Q: What are the two sequences?

A: The target is a VapC family toxin of a type II toxin-antitoxin system, from the Terrabacteria group: MAVNFIADTNVVSELMRPQPNDNVIDWFYDHEGCVYLTSITVKELYFGMLRLPEGKRKDRLRQAITGIVMDCSDKTYSFDAFSGYLCAELHEKALSQGRTPTIEDLMIASICKRNDCVLATRNVKDFDYLDIDLVNPFEG

The starting design is a 74-residue minibinder: LARSLSSAERERAARRIIKIFHLARRLGSIGLFAFYLVSNFEEDDYDEIREFLEEQYPDEKDTRFLDQVMEFLE

Predicted starting complex, target first:
């Protein structure tokens, strides 16, 4: 069985930087066809665009993000009811360990668990106490 | 590419454009390359980038993909 991955927003965003980390680029090449997005990443990208001043650049970013969502429509997982159950369990576990994860991190982790995916993220420490599999594409 | 950059900086930018274009092409993601262009370049740069990529990737599949990206941004 092929391993499937969910790319955290920071991993996807790296491709948009002026000088993307070569390890991240290579990671996407190596896992072609096995990388998924979540609706949480869509929200974070779109929100980042909405905060920009009105103008042509904002309008073009809106189109580009919409394009990514359309291109990846069969490779984007949503936060569904079963993710909600898992999210609640992960949240209770985090609090019992004295941790205060963001709701976004909990939702992403729950989607990973829901769909049996490895989470690709730069922020391994934000997730390593949760019961999910992790990889950091920034490290070669 | 950006006129304020040194020759070395333009060369590095060109190599990164190639890397992201090739990745977006393999993933079949018009939106990914569009997002990269809007994030890193101005509208005035797009014709120069298009000509550069057409030189680097002259085959029909690559030029068709690039046309789709540019039409998407119009």
């Amino acid at each position: 069985m092929a391993v499937n991955f969910i790319a955290d927003t920071n991993v996807v965003s790296e491709l948009m930087r002026p000088q993307p980390n070569d390890n991240v680029i290579d990671w996407f090449y190596d896992h072609e066809g096995c990388v998924y997005l979540t609706s949480i990443t869509v929200k974070e990208l779109y929100f980042g665009m909405l905060r920009l001043p009105e103008g042509k650049r904002k309008d073009r970013l809106r189109q580009a993000i919409t394009g990514i969502v359309m291109d990846c429509s069969d490779k984007t997982y949503s936060f569904d009811a079963f993710s909600g159950y898992l999210c609640a369990e992960l949240h209770e576990k985090a609090l019992s360990q004295g941790r205060t994860p963001t709701i976004e991190d909990l939702m992403i982790a729950s989607i990973c668990k829901r769909n049996d995916c490895v989470l690709a993220t730069r922020n391994v420490k934000d997730f390593d106490y949760l019961d999910i599999d992790l990889v950091n594409p920034f490290e070669g | 590419l950006a006129r304020s950059l040194s020759s070395a900086e333009r060369e590095r930018a060109a190599r990164r454009i190639i890397k992201i274009f090739h990745l977006a092409r393999r993933l079949g993601s018009i939106g990914l390359f569009a997002f990269y262009l809007v994030s890193n370049f101005e509208e005035d740069d797009y014709d120069e980038i298009r000509e550069f990529l057409e030189e680097q990737y002259p085959d029909e599949k690559d030029t068709r993909f690039l046309d789709q990206v540019m039409e998407f941004l119009e």

Q: Where do they meet?

A: The binder's first helix lies along the target's Q19, P20, D22, I25, F28, Y29 and E32. Its second covers a hydrophobic patch including the target's M16, L61, I65 and I68, with D71 at one edge. Its third and fourth helices both reach the target's R60. All structures and binding changes here are computed predictions, not laboratory measurements.

Q: What does V38Q do in the first round?

A: It is predicted to be harmful. V38, in the binder's second helix, rests against the target's R60 and L61 and hydrogen-bonds to R57 through its backbone. Glutamine yields no reliable pose, so its contacts are unknown, but a longer, polar side chain may suit this spot poorly. The starting design remains the running best.

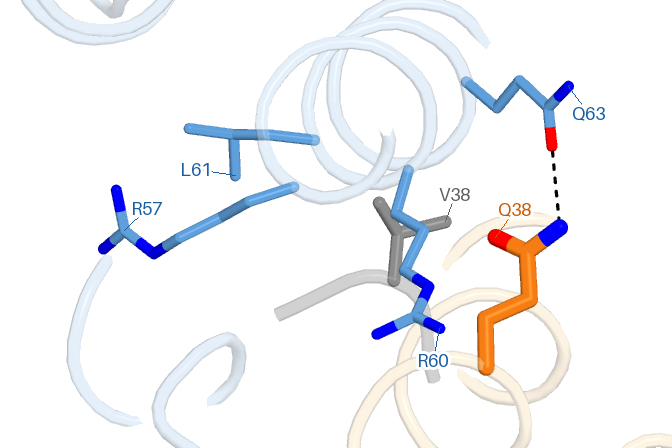
V38Q near the target's R57, R60, L61 and Q63, with the old side chain gray, the new one orange and target residues blue. Only one of the repeated predictions is pictured each time, with dashes for its possible hydrogen bonds; the text counts only contacts that most of the models share.

Q: And N40Y, in the same helix?

A: The substitution is predicted to be very harmful and is dropped. The binder's N40 hydrogen-bonds to the backbone of the target's M16 and touches P18. With tyrosine the complex cannot be placed confidently, leaving the cause uncertain.

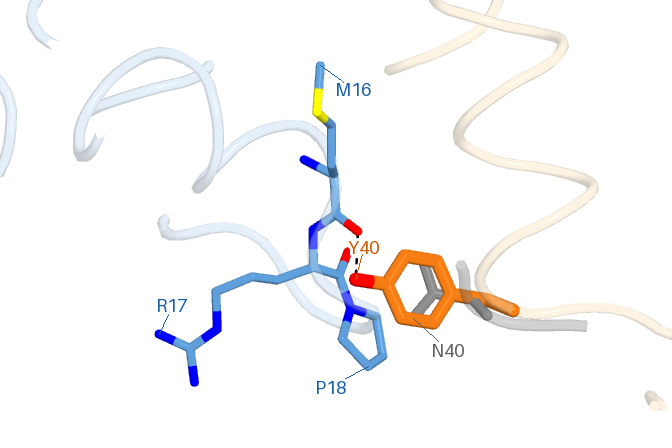
N40Y beside the target's M16, R17 and P18.

Q: How does L32E fare?

A: It is predicted to be harmful, so leucine stays. Both side chains, on the second helix, contact the target's L15 and M16. The likely cost is holding a charge against hydrophobic neighbors that cannot replace the water it gives up.

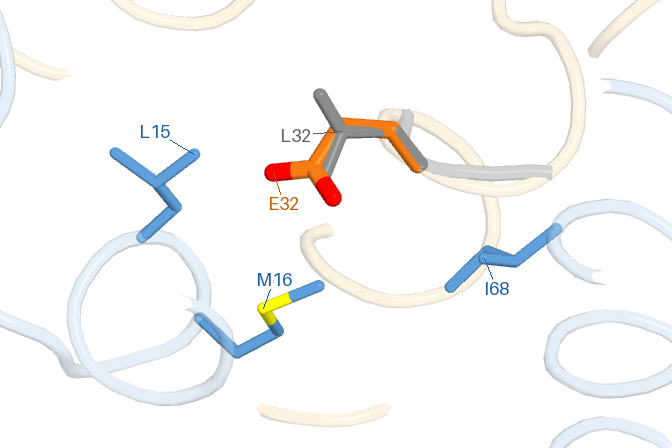
L32E with the target's L15, M16 and I68.

Q: What about L23M, in the first helix?

A: This too is predicted to be harmful and is discarded. The binder's L23 nestles against the target's L15, F28 and Y29, with a backbone hydrogen bond to Y29. Methionine keeps only the F28 contact, suggesting that leucine's branched shape matters as well as its hydrophobicity.

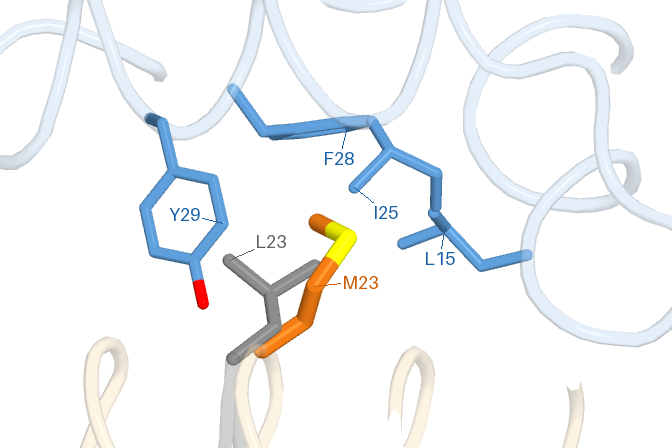
L23M among the target's L15, I25, F28 and Y29.

Q: What happens with G31D?

A: It is predicted to be harmless, with no real gain, and is not kept. G31, early in the second helix, makes a backbone hydrogen bond to the target's D71. Aspartate gains contact with the target's G67 and I68, but loses that bond and brings a like charge near D71. The binder's I30 also loses its bond to D71. Gains and losses plausibly cancel.

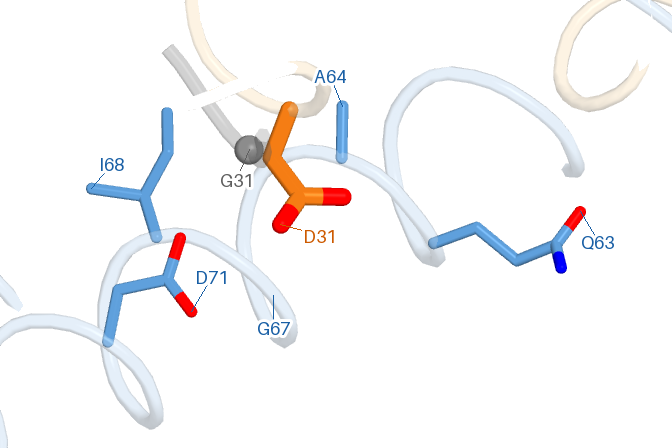
G31D near the target's G67, I68 and D71.

Q: And L27R?

A: Arginine is predicted to be harmful here, and the running best stands. L27, on the first helix, only grazes the target's E32. A salt bridge might seem within reach, but the variant has no dependable pose, and the old contact does not explain the loss.

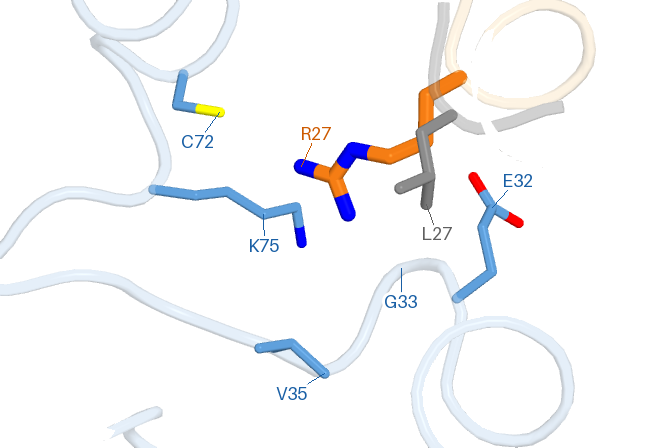
L27R with the target's E32, G33, V35, C72 and K75.

Q: What does G31I do?

A: It is predicted to be harmful, so glycine stays. In place of the pose with glycine's backbone bond to the target's D71, there is no trustworthy one. Isoleucine branches close to the backbone and has no polar group to offer D71, either of which could count against it.

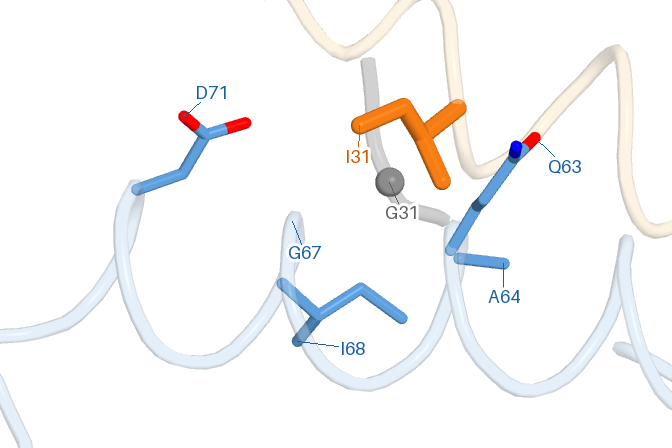
G31I near the target's G67, I68 and D71.

Q: How does H22R turn out?

A: It is predicted to be helpful and joins the running best. H22, on the first helix, lies against the target's Y29 and hydrogen-bonds to it, whereas arginine hardly reaches it. Nearby, the binder's R26 trades a salt bridge with the target's E32 for a hydrogen bond to the Y29 backbone, and the binder's L27 settles against E32. The benefit may lie in this rearrangement, since arginine's own contacts do not explain it.

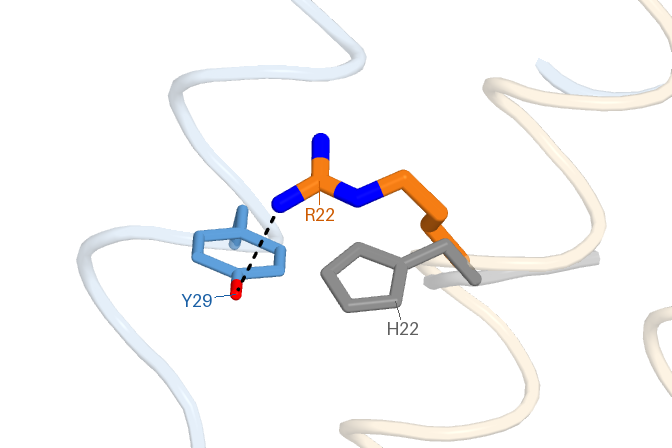
H22R beside the target's Y29.

Q: What about L73E, in the fourth helix?

A: That substitution is predicted to be harmful and is left out. The binder's L73 hydrogen-bonds through its backbone to the target's R60, and glutamate replaces this with a salt bridge. Exposed charge pairs often gain little against water, and leucine may also help support the binder's own helix.

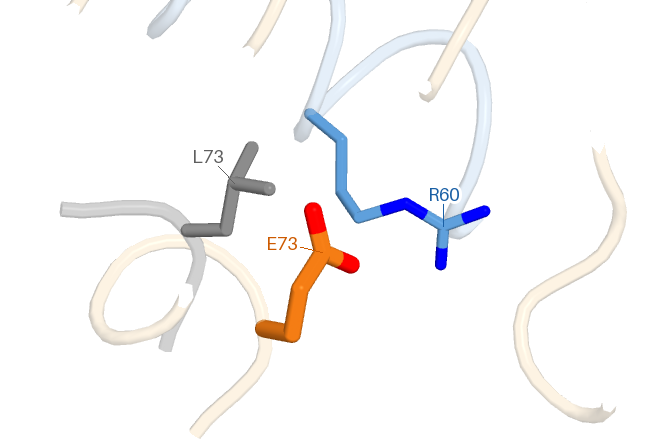
L73E beside the target's R60.

Q: And N40S?

A: Serine is predicted to be strongly harmful, so asparagine remains. It preserves the hydrogen bond to the target's M16 backbone and touches P18. Farther away, the binder's R26 returns from the target's Y29 backbone to E32. These contacts do not account for so large a loss.

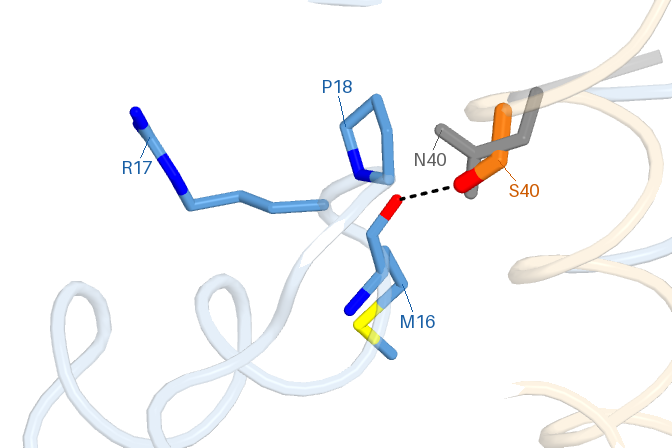
N40S with the target's M16, R17 and P18.

Q: What does V38W do?

A: It is predicted to be very harmful and is not adopted. Of valine's contacts with the target's R57, R60 and L61, tryptophan keeps only R60. The whole pose shifts, and the binder's K19 loses its salt bridge to the target's D22. Together with the glutamine result, this suggests room for only a compact side chain.

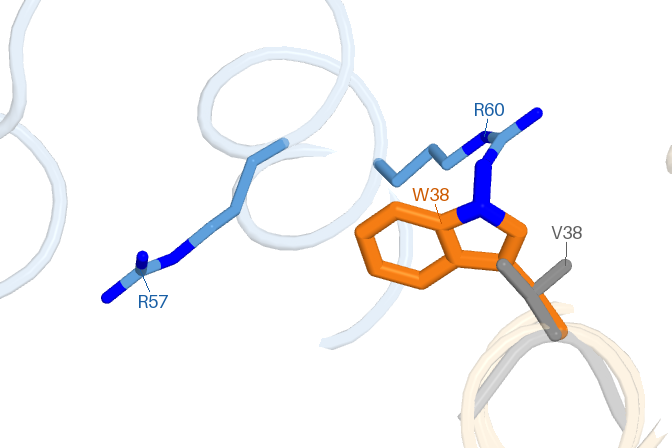
V38W near the target's R57 and R60, with the old binder laid onto the new pose.

Q: How does G31H fare?

A: Histidine is predicted to be helpful, and the running best now carries it alongside R22. Where glycine offers only a backbone bond, histidine lies against the target's G67 and I68 and still hydrogen-bonds to D71, although the binder's I30 loses its own bond there. It seems to supply both packing and a partner for the acid, a combination that aspartate and isoleucine lack.

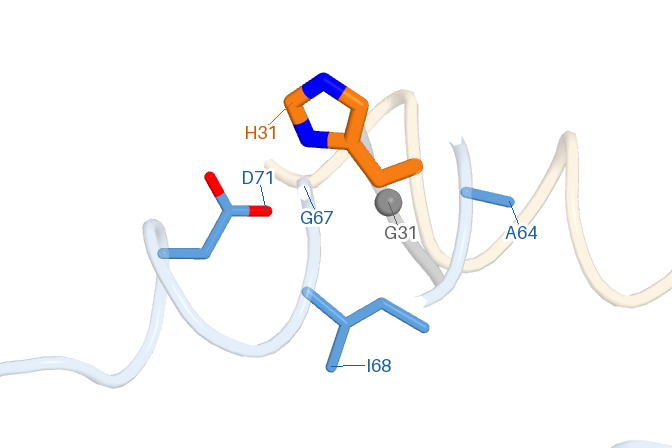
G31H among the target's A64, G67, I68 and D71.

Q: What about F35E?

A: It is predicted to be severely harmful, and phenylalanine stays. F35, in the middle of the second helix, fits among the target's M16, L61, A64, I65 and I68. Glutamate reaches only M16. It probably leaves this hydrophobic pocket largely unfilled while putting a charge at its mouth.

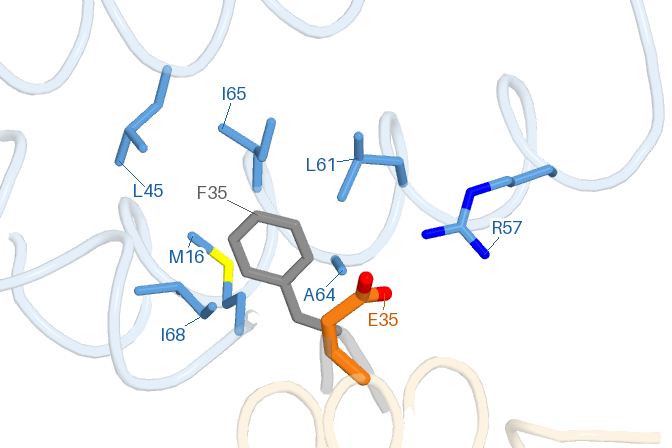
F35E with the target's M16, L45, R57, L61, A64, I65 and I68.

Q: And L73A?

A: This is predicted to be very harmful and is set aside. The backbone bond to the target's R60 survives, but the binder's Y36 loses contact with the target's M16, and its V38 no longer leans on R57. Since glutamate also does poorly here, leucine's hydrophobic bulk may be holding the binder in shape.

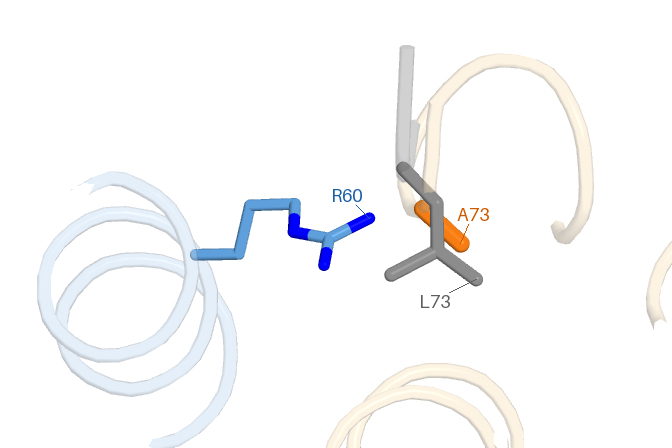
L73A beside the target's R60.

Q: What happens with N40F?

A: Phenylalanine is predicted to be harmless, leaving things about level, and is not carried forward. In the running best, N40 hydrogen-bonds to the backbone of the target's M16 and R17 and touches P18. The ring instead lies against all three, so packing may make up for the lost bonds. Why the similar tyrosine fares so badly is unclear, though that round uses an earlier design.

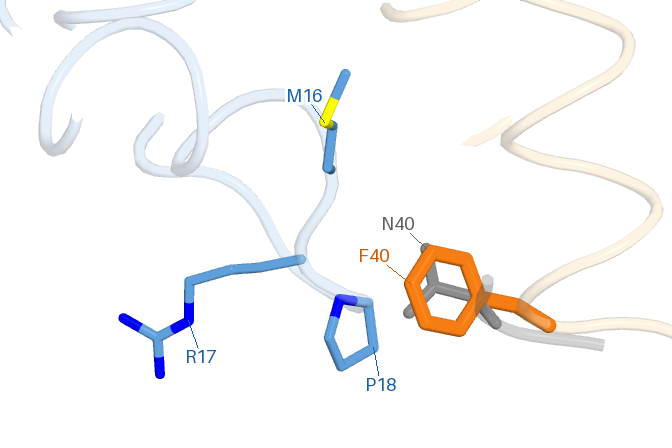
N40F against the target's M16, R17 and P18.

Q: How about R26W, in the first helix?

A: It is predicted to be highly harmful, so arginine is retained. Both side chains contact the target's Y29 and E32, but tryptophan lacks the hydrogen bond to the Y29 backbone, and the binder's L23 loses touch with the target's I25. A flexible, positive hydrogen-bond donor appears to suit this acidic edge better than a rigid ring.

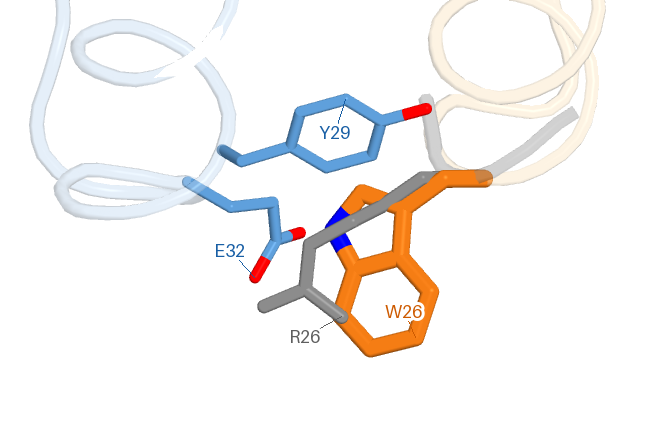
R26W with the target's Y29 and E32.

Q: What does R15E do?

A: The charge reversal is predicted to be harmless, changing little, and the running best keeps arginine. Neither side chain at this first-helix position makes a steady contact with the target, which probably explains the tolerance.

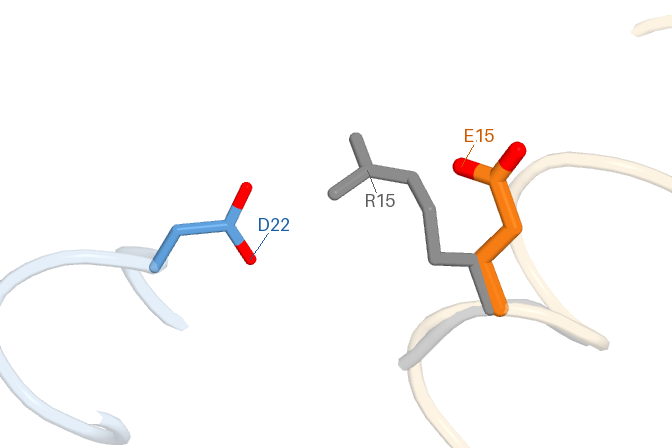
R15E shown with the target's D22.

Q: And R16N, next to it?

A: It is predicted to be helpful and enters the running best. The binder's R16 touches the target's Q19 and P20, hydrogen-bonds to the P20 backbone and forms a salt bridge with D22. Asparagine keeps the P20 contact and bonds to the P18 backbone instead, while the binder's K19 loses a salt bridge to the target's D26. A short amide may fit this loop more neatly and give up less freedom of movement on binding.

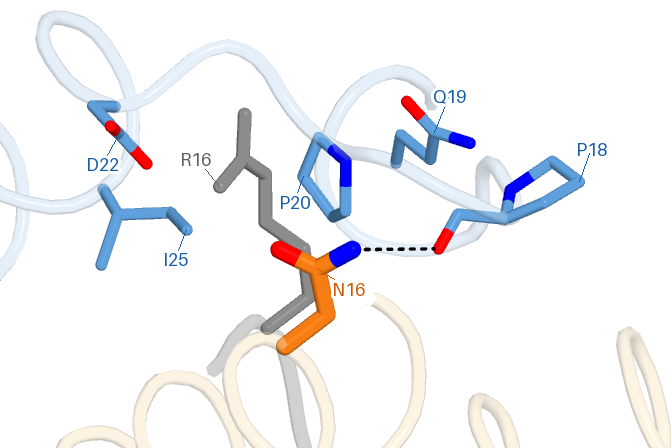
R16N near the target's P18, Q19, P20, D22 and I25.

Q: Which design is best overall?

A: The one carrying R16N, H22R and G31H. It has a confidently modelled interface and is predicted to bind much better than the start. Its sequence is: LARSLSSAERERAARNIIKIFRLARRLGSIHLFAFYLVSNFEEDDYDEIREFLEEQYPDEKDTRFLDQVMEFLE

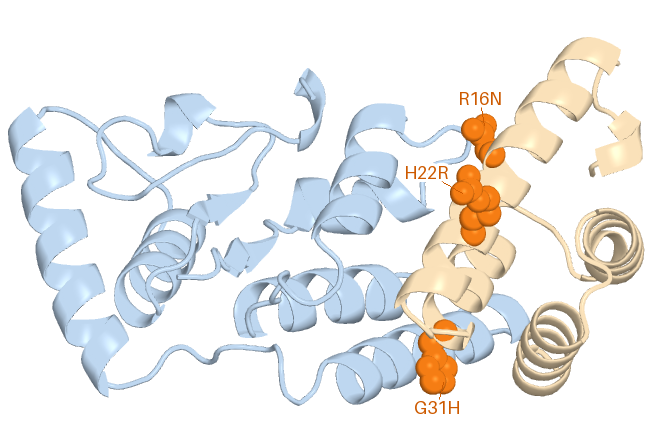
The whole final complex, with the target pale blue, the binder pale orange and the side chains that differ from the start as orange spheres.

Q: What does this target want from a binder?

A: The predictions favor a well-fitted hydrophobic center. The binder's F35 fills the pocket between the target's M16, L61, A64, I65 and I68. Leucine at binder position 32 covers the target's M16, leucine at 23 meets L15, F28 and Y29, and a compact valine at 38 sits against R60 and L61. Leucine is also favored at 73, perhaps for structural support.

Around that center, they favor polar side chains matched to particular partners: histidine at binder position 31 for the target's D71, arginine at 26 for the Y29 backbone, and asparagines at 16 and 40 for the backbone of P18 and M16. Phenylalanine is tolerated at 40, and arginine is preferred to histidine at 22, possibly indirectly. The binder's K19 pairs with the target's D22, and its E43 with K56 and R60, though no round tests either.

The predictions argue against acids at binder positions 32, 35 and 73, alanine at 73, longer or bulkier side chains at 38, methionine at 23, tryptophan at 26, arginine at 27, isoleucine at 31, and serine or tyrosine at 40. At this site, they reward fit more consistently than added salt bridges.